Interviewer: The target is competence protein ComGG from Lactococcus, with this sequence: MTAVVDNQKNLNSQKSFLIAQLMAKMTVGMSHDQTNGKIVFNHGRVEYQKTGEKLVISVSLTDGGDYRFKLPLSEKTN

The starting nanobody is: EVQLVESGGGLVQPGGSLRLSCAASGRTESIFIMGWYRQAPGKGRELVAGISVIGGITGYADSVKGRFTISRDNAKNTLYLQMNSLRPEDTAVYYCAFDDNVGFSILFGGDLYWGQGTLVTVSS

The two are predicted to dock like this:
């Protein structure tokens, strides 16, 4: 038995998570001053909402993966 | 250090088109995400579109999806925004921006750096 099949499944899961992380990071930068919104990506969609001291980012990939990120709101620096 | 220079703004009639350009120079290897924002008079800056350098991920605000297209020329380090079917509410100063976060811990953010802006006026 080779490890190739197990490595391929691991790589596919890592790829989906990496894509979701990139969409979330893009959402952090793209949301800027807005308290909520929706962003349509070529890989899926994102809904974000600032709630109290946190930014909640819900990522839905076209391949069916769903990810939710909760990030602390950061203060703007000079 | 990265320098961003925007161009392509102007006066256009409703239904018209414009193509904005943002030339990046300097240490461009640190750029992972670039985007376009706009600011209408008396309003805050709002998202228009973003693109990742890696993975070809593009995203659009709902208000412009289907009308605007973001693209990047890797060889020239140039970001474009093709704006079609322009409406008076698209009137704003458009800014190019980039995020220089080189790590994979993108959930903790990074700083956005801005160009000078280019004015787009959509009026009859």
């Amino acid at each position: 038995m080779t490890a190739v099949v197990d490595n391929q499944k691991n790589l596919n899961s890592q790829k989906s998570f990496l894509i979701a992380q990139l969409m979330a990071k893009m959402t952090v930068g793209m949301s800027h001053d807005q308290t909520n919104g929706k962003i349509v990506f070529n890989h899926g969609r994102v809904e974000y909402q600032k709630t109290g001291e946190k930014l909640v980012i819900s990522v839905s990939l076209t391949d069916g993966g769903d990810y939710r990120f909760k990030l602390p709101l950061s203060e703007k620096t000079n | 250090e990265v320098q961003l220079v925007e161009s392509g703004g102007g006066l256009v009639q409703p239904g018209g088109s414009l193509r904005l350009s943002c030339a990046a120079s300097g240490r461009t290897e640190s750029i992972f995400i670039m985007g376009w924002y706009r600011q209408a008079p008396g309003k805050g800056r709002e998202l228009v579109a973003g693109i990742s350098v890696i993975g070809g991920i593009t995203g659009y605000a709902d208000s412009v999806k289907g009308r605007f297209t973001i693209s990047r020329d890797n060889a020239k380090n140039t970001l474009y925004l093709q704006m079609n079917s322009l409406r008076p509410e698209d009137t704003a100063v458009y800014y190019c921006a980039f995020d220089d976060n080189v790590g994979f811990s993108i959930l903790f953010g990074g700083d956005l750096y801005w160009g000078q802006g280019t004015l787009v006026t959509v009026s009859s």

Designer: Every structure and binding outcome here is predicted by computation, not measured.

Interviewer: Rank the binder with G55L, I106V and L112H against the starting design. Which is predicted to bind more strongly?

Designer: Neither; they look equivalent, so the start remains the parent sequence. In CDR2, Leu55 reaches target Leu18 and Leu22, but Ile57 loses target Met26. In CDR3, Val106 trades target Lys25 for Gln21, and His112 only grazes target Gly29. Gains and losses may cancel.

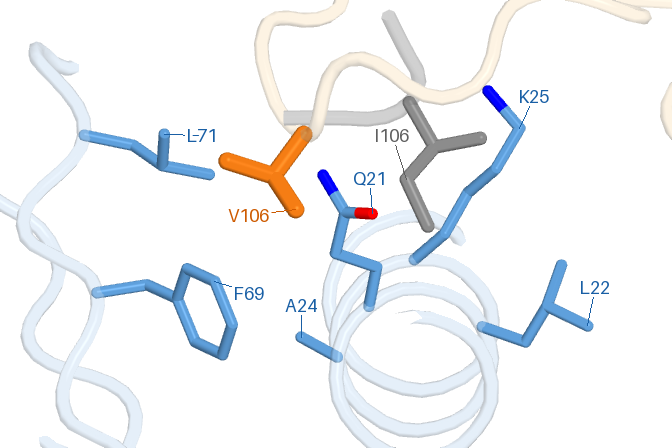
I106V near target Gln21 and Lys25, with the old side chain gray, the new one orange and the target blue. Dashes in these pictures mark polar contacts in a single prediction; the text follows the consensus of the predictions, so the two can differ.

Interviewer: How does predicted binding shift, if at all, with I57L, T58I and G59Y?

Designer: It shifts downward, and the parent stays. Its Ile57 sits in a largely hydrophobic target patch including Leu22, Met26 and Phe41, while its Thr58 hydrogen-bonds to target Asn42. The variant has no reliable pose, so I can't say which swap disturbs this stretch of CDR2.

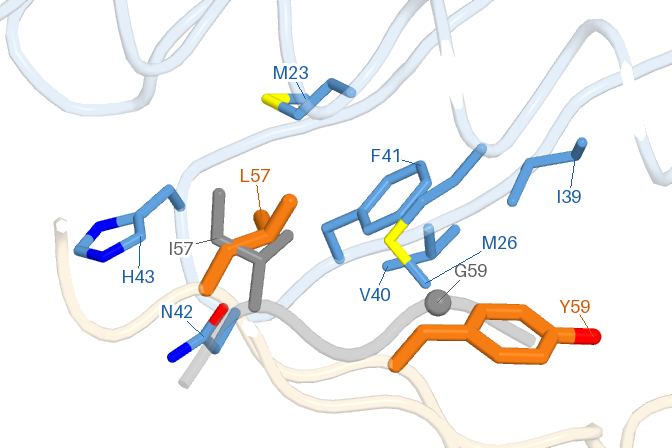
I57L and G59Y near target Met26, Val40 and Phe41.

Interviewer: Do I57V, F108P and G109S reduce predicted affinity?

Designer: No, they raise it, and this becomes the parent sequence. The smaller Val57 still meets target Ile19, Met26 and His43. Pro108 rests on target Val28, where phenylalanine had no steady contact, and binder Ser105 gains a backbone hydrogen bond to target Lys25. Ser109 makes no lasting contact. Proline may settle CDR3, but no swap is isolated.

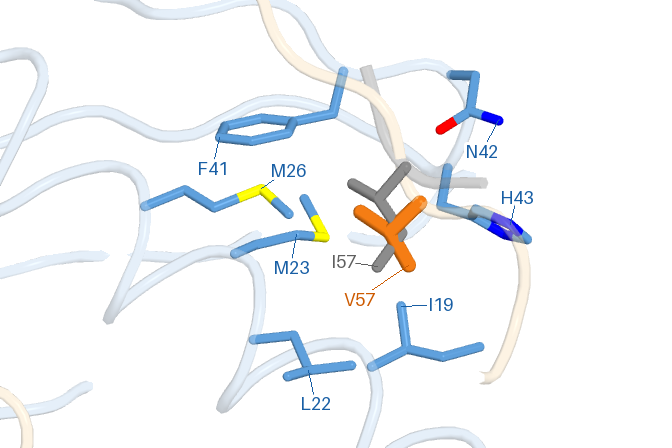
I57V near target Ile19, Met26 and His43.

Interviewer: Which should bind more strongly, the parent or a variant with I33A, V57D and I106L?

Designer: The parent, by a wide predicted margin, so it stays. Its Ile33, in CDR1, lies against target Leu22 and Lys25, and its Ile106 against target Ala24, Lys25 and Leu71. The variant finds no dependable pose. I suspect Asp57, since burying a charge among hydrophobic side chains is costly.

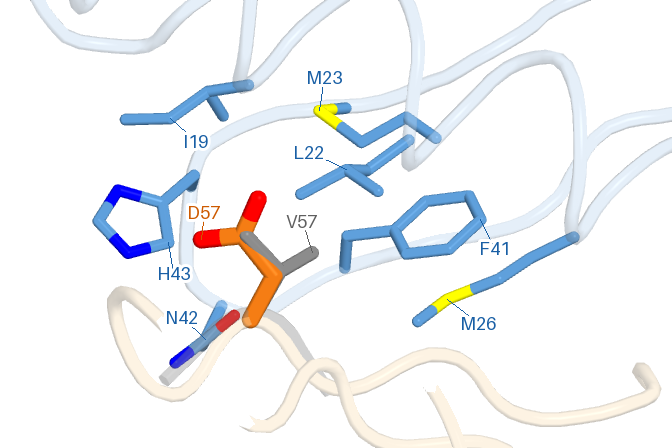
V57D near target Ile19, Met26 and His43.

Interviewer: What does G59Y alone do to predicted binding?

Designer: It drops sharply, with no convincing pose, and the swap is discarded. Binder Gly59 lies just against target Met30, Val40 and Phe41. There is probably no room for a ring, which could also explain the earlier loss involving G59Y.

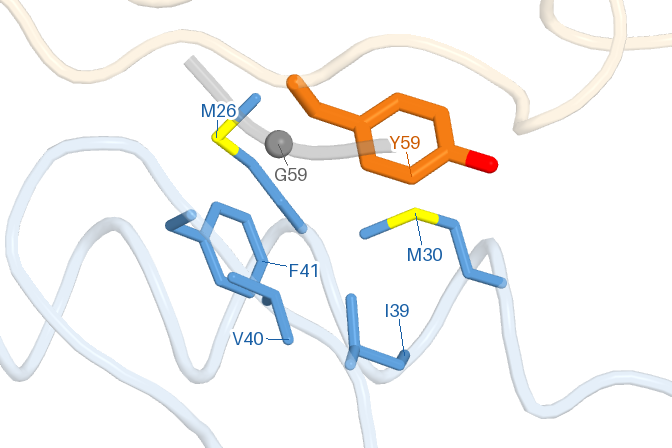
G59Y near target Met30, Val40 and Phe41.

Interviewer: Does I33Y weaken the modelled binding?

Designer: No, it strengthens it, and Tyr33 joins the parent sequence. Isoleucine touched target Leu22 and Lys25; tyrosine lies against target Met26 and Met30, and methionines pair well with aromatic rings. The pose moves too: binder Phe32 meets target Lys25, and framework Tyr37 hydrogen-bonds to the backbone of target Gly29. The benefit may come from this whole rearrangement.

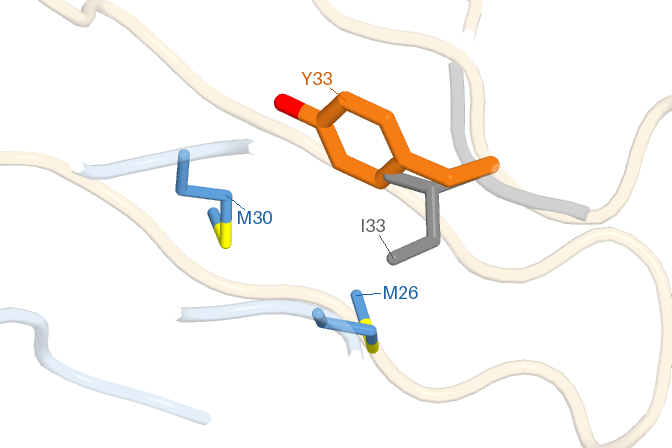
I33Y near target Met26 and Met30.

Interviewer: How does a variant with Y33A, N101D and F104Y rank?

Designer: It is predicted to be about level, so the parent stays. Ala33 gives up the methionine packing, only brushing target Met26. Asp101 turns a hydrogen bond with target Lys25 into a salt bridge, and Tyr104 grazes that lysine. The charge pair may offset the lost ring.

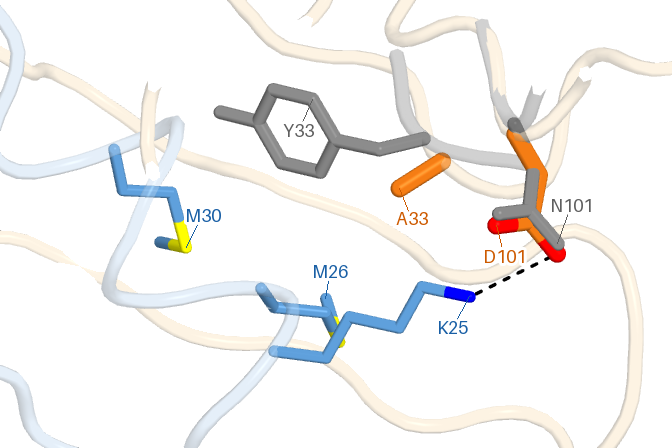
Y33A and N101D near target Lys25, Met26 and Met30.

Interviewer: Does predicted binding move with F104Y alone?

Designer: It doesn't, and the parent is unchanged. Neither ring holds a steady target contact here, so the added hydroxyl has no evident partner.

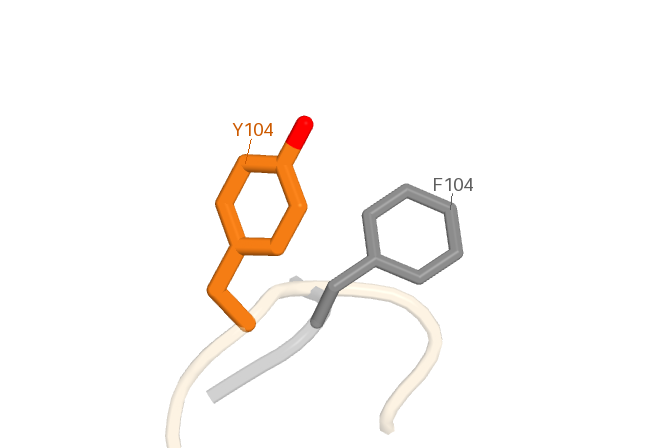
F104Y, with no target residue close enough to draw.

Interviewer: Do G56R, N101L and G110N cost any predicted affinity?

Designer: Yes, a great deal, so they are dropped. Arg56 keeps the backbone hydrogen bond to target Asn42, Leu101 loses target Lys25, and position 110 stays out of contact. The lost polar contact may matter, as may replacing flexible glycines, but the causes can't be separated.

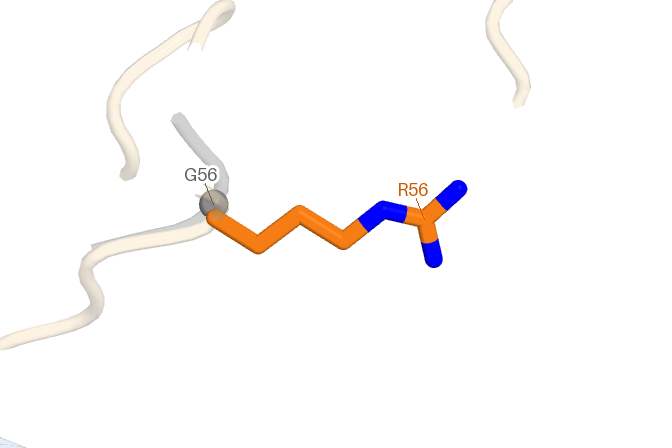
G56R, with no target residue close enough to draw.

Interviewer: Rank N101D, G103D and I106G together against the parent.

Designer: The variant appears stronger in the prediction and becomes the parent sequence. The contacts don't explain it. Asp101 now only skims target Lys25, Asp103 has no steady partner, and Gly106 gives up packing on target Lys25 and Leu71. Extra negative charge near the lysine or a freer loop might help.

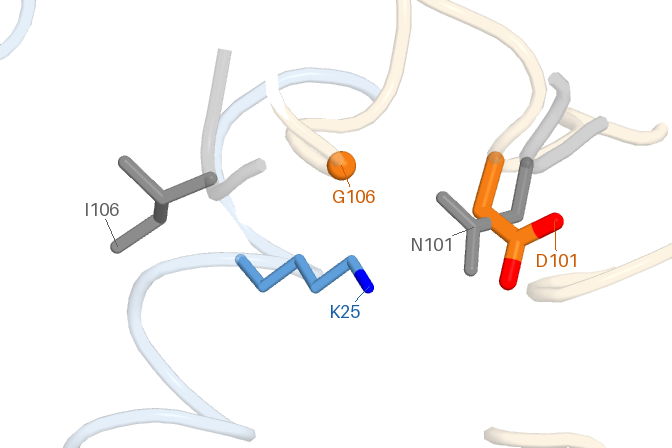
I106G and N101D near target Lys25.

Interviewer: Which way does predicted binding go with F32Y, Y33V and I51M?

Designer: Steeply downward, so the parent holds. Tyr32 loses target Leu22 and Lys25, Val33 loses Met30 and scarcely reaches Met26, and position 51 remains marginal. The pose shifts, and binder Tyr60 loses its backbone bond to target Val40. Weaker CDR1 packing may let the binder slide.

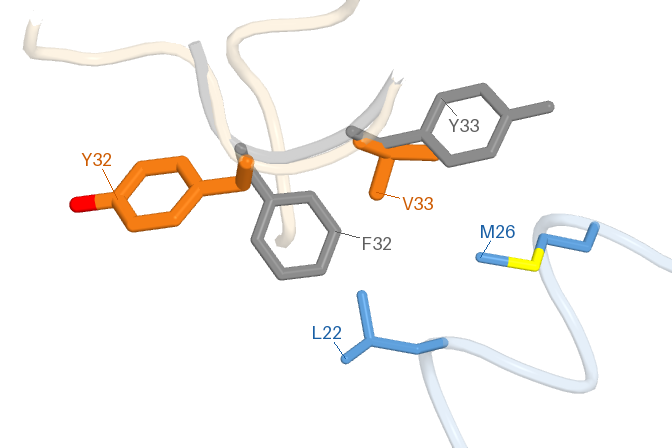
Y33V and F32Y near target Leu22 and Met26.

Interviewer: Do D99H, S109Y and G110Y lower the expected affinity?

Designer: No, they leave it about as is, and aren't kept. His99 makes only glancing contacts. Tyr109 reaches target Lys76, while Tyr110 lies on target Val28 and Gly29 and hydrogen-bonds to the Val28 backbone. But binder Pro108 loses Val28, so the new packing may merely replace the old.

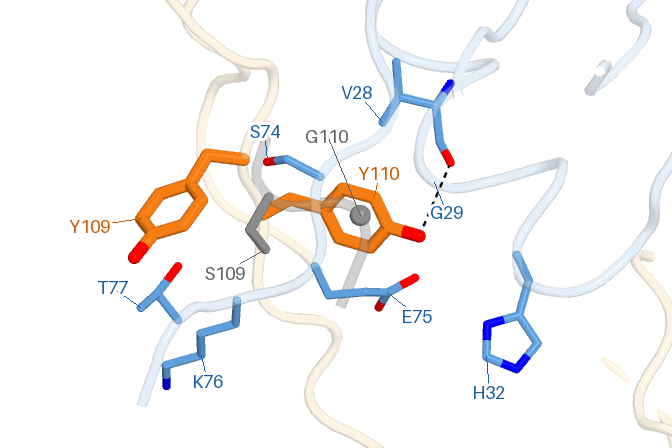
G110Y and S109Y near target Val28, Gly29 and Lys76.

Interviewer: Which is predicted to bind better, V102Y or the parent?

Designer: They look equivalent, so Val102 stays. Neither side chain engages the target steadily, and the added bulk seems to go unused.

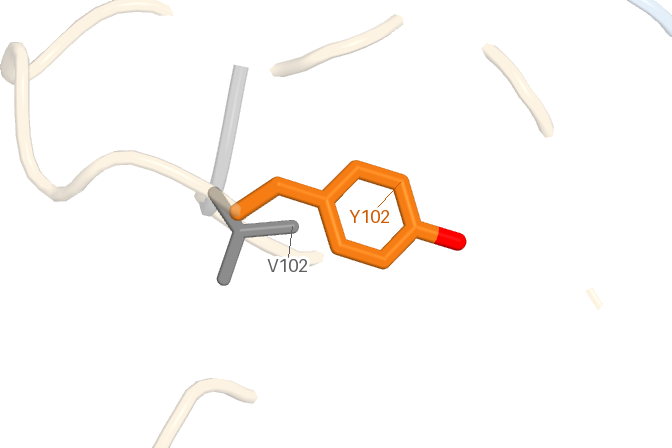
V102Y, with no target residue close enough to draw.

Interviewer: How does modelled binding respond to Y33A, G106Y and L112W?

Designer: It falls a long way, and the parent stays. Ala33 gives up the target methionines, Tyr106 finds no partner, and Trp112 loses leucine's packing on target Gly29 and His32. The pose shifts, again breaking the bond from binder Tyr60 to target Val40. Y33A was tolerated earlier, so its effect probably depends on the surrounding residues.

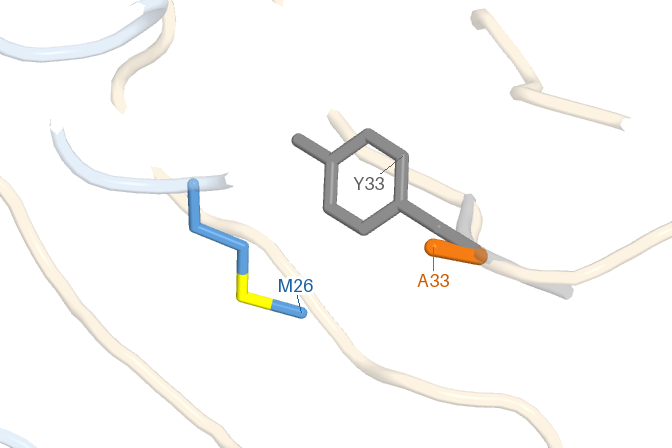
Y33A near target Met26.

Interviewer: Do Y33F, I51P and T58Y reduce predicted affinity?

Designer: Yes, greatly; no trustworthy pose emerges, and they are set aside. The parent's Ile51 hardly contacts target Met26, but proline there removes a backbone hydrogen-bond donor and could distort the strand leading into CDR2. That might upset the pairing of binder position 58 with target Asn42, though any of these swaps could contribute.

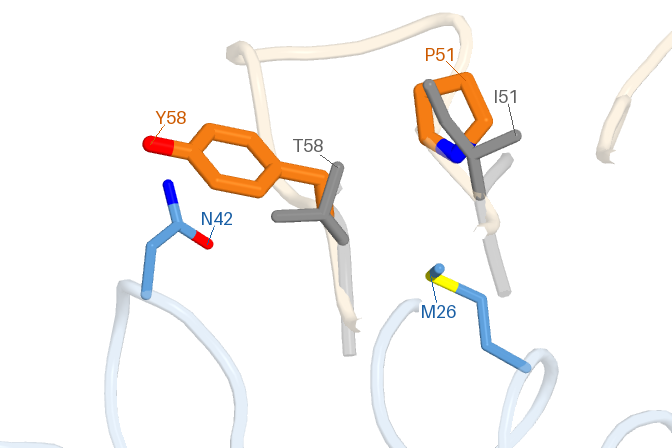
T58Y and I51P near target Met26 and Asn42.

Interviewer: Where does a variant with Y33F, S52R and L112W rank?

Designer: Far below the parent in predicted binding, so nothing carries forward. Phe33 keeps target Met26 but loses Met30, and Trp112 keeps target Gly29 but loses His32. Arg52 meets target Leu22 and Met26 as serine did, but brings bulk and charge to a hydrophobic spot, which may be unfavorable.

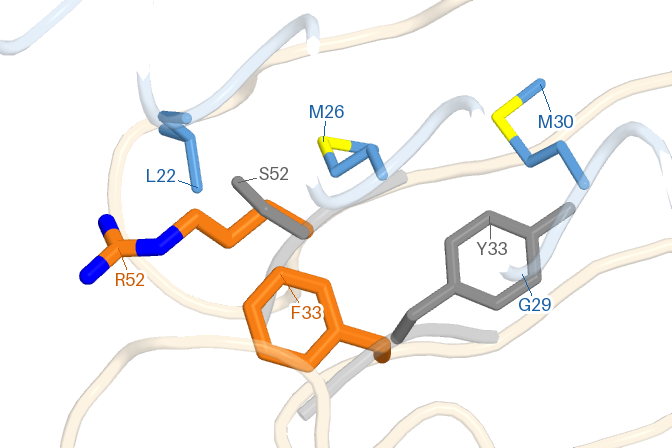
S52R and Y33F near target Leu22, Met26 and Met30.

Interviewer: What shift is predicted with F32N, G50N and T58S?

Designer: A large one downward, leaving the parent in place. Ser58 preserves the bonds to target Asn42, but Asn32 loses target Leu22 and Lys25. Asn50 hydrogen-bonds to the target Met26 backbone and presses against Met26 and Met30, while binder Tyr33 loses Met30. It may be crowding out the ring.

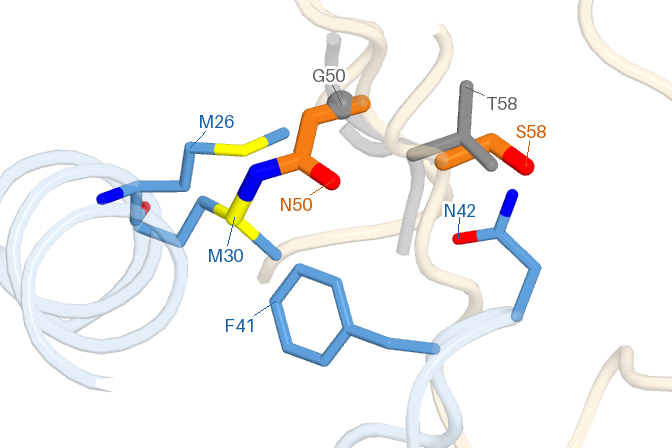
T58S and G50N near target Met26, Met30 and Asn42.

Interviewer: Does G50D alone weaken predicted binding?

Designer: Yes, severely, with no reliable pose, so Gly50 stays. It sits just off target Met26 and Met30. Like the asparagine result, this suggests a tight, hydrophobic space that suits a polar side chain poorly.

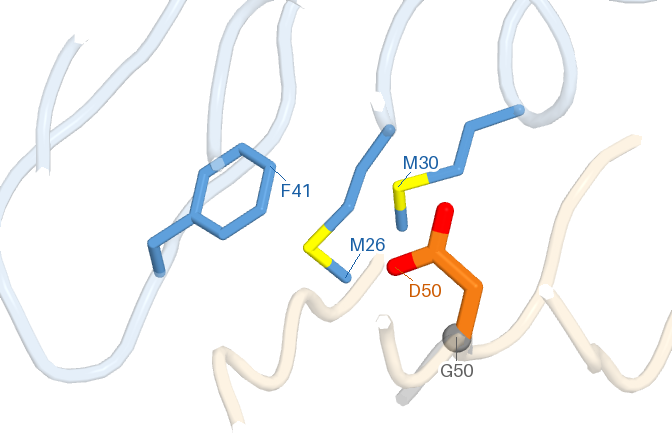
G50D near target Met26, Met30 and Phe41.

Interviewer: Rank F32L, S52G and V57D together against the parent.

Designer: The parent is predicted to bind far more strongly and is retained. Its Phe32, Ser52 and Val57 all touch target Leu22, with Val57 also meeting Met26, Phe41 and His43. The variant has no credible pose. Charge at position 57 is again a suspect, though never tested alone.

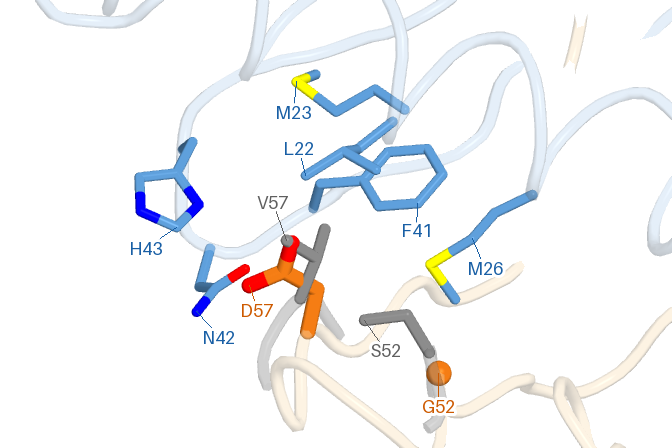
V57D and S52G near target Leu22, Met26 and Phe41.

Interviewer: Which design comes out best overall?

Designer: The one carrying I33Y, I57V, N101D, G103D, I106G, F108P and G109S. It is predicted to bind far better than the start, with moderate confidence in its interface.

Its sequence is: EVQLVESGGGLVQPGGSLRLSCAASGRTESIFYMGWYRQAPGKGRELVAGISVIGGVTGYADSVKGRFTISRDNAKNTLYLQMNSLRPEDTAVYYCAFDDDVDFSGLPSGDLYWGQGTLVTVSS

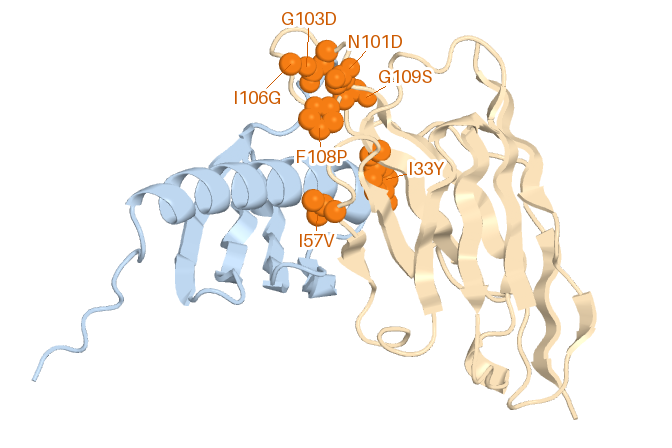
The final complex, with the target pale blue, the binder pale orange and side chains that differ from the start as orange spheres.

Interviewer: What does this target want from a binder?

Designer: The predictions favor covering its helical Leu22, Met26 and Met30 with binder Phe32, Tyr33, a small Ser52 and a hydrophobic residue such as valine at 57. Backbone hydrogen bonds from binder Thr58 and Tyr60 secure target Asn42 and Val40. Framework Tyr37 and Leu47 add packing on target Met30, while binder Pro108 meets target Val28 and Leu112 meets target His32.

They favor keeping glycine at binder positions 50 and 59, where aspartate and tyrosine respectively are each damaging alone. Less certainly, they argue against charge at 52 or 57, proline at 51, tryptophan at 112 and replacing Phe32. Tyrosine at 102 or 104 brings no predicted gain.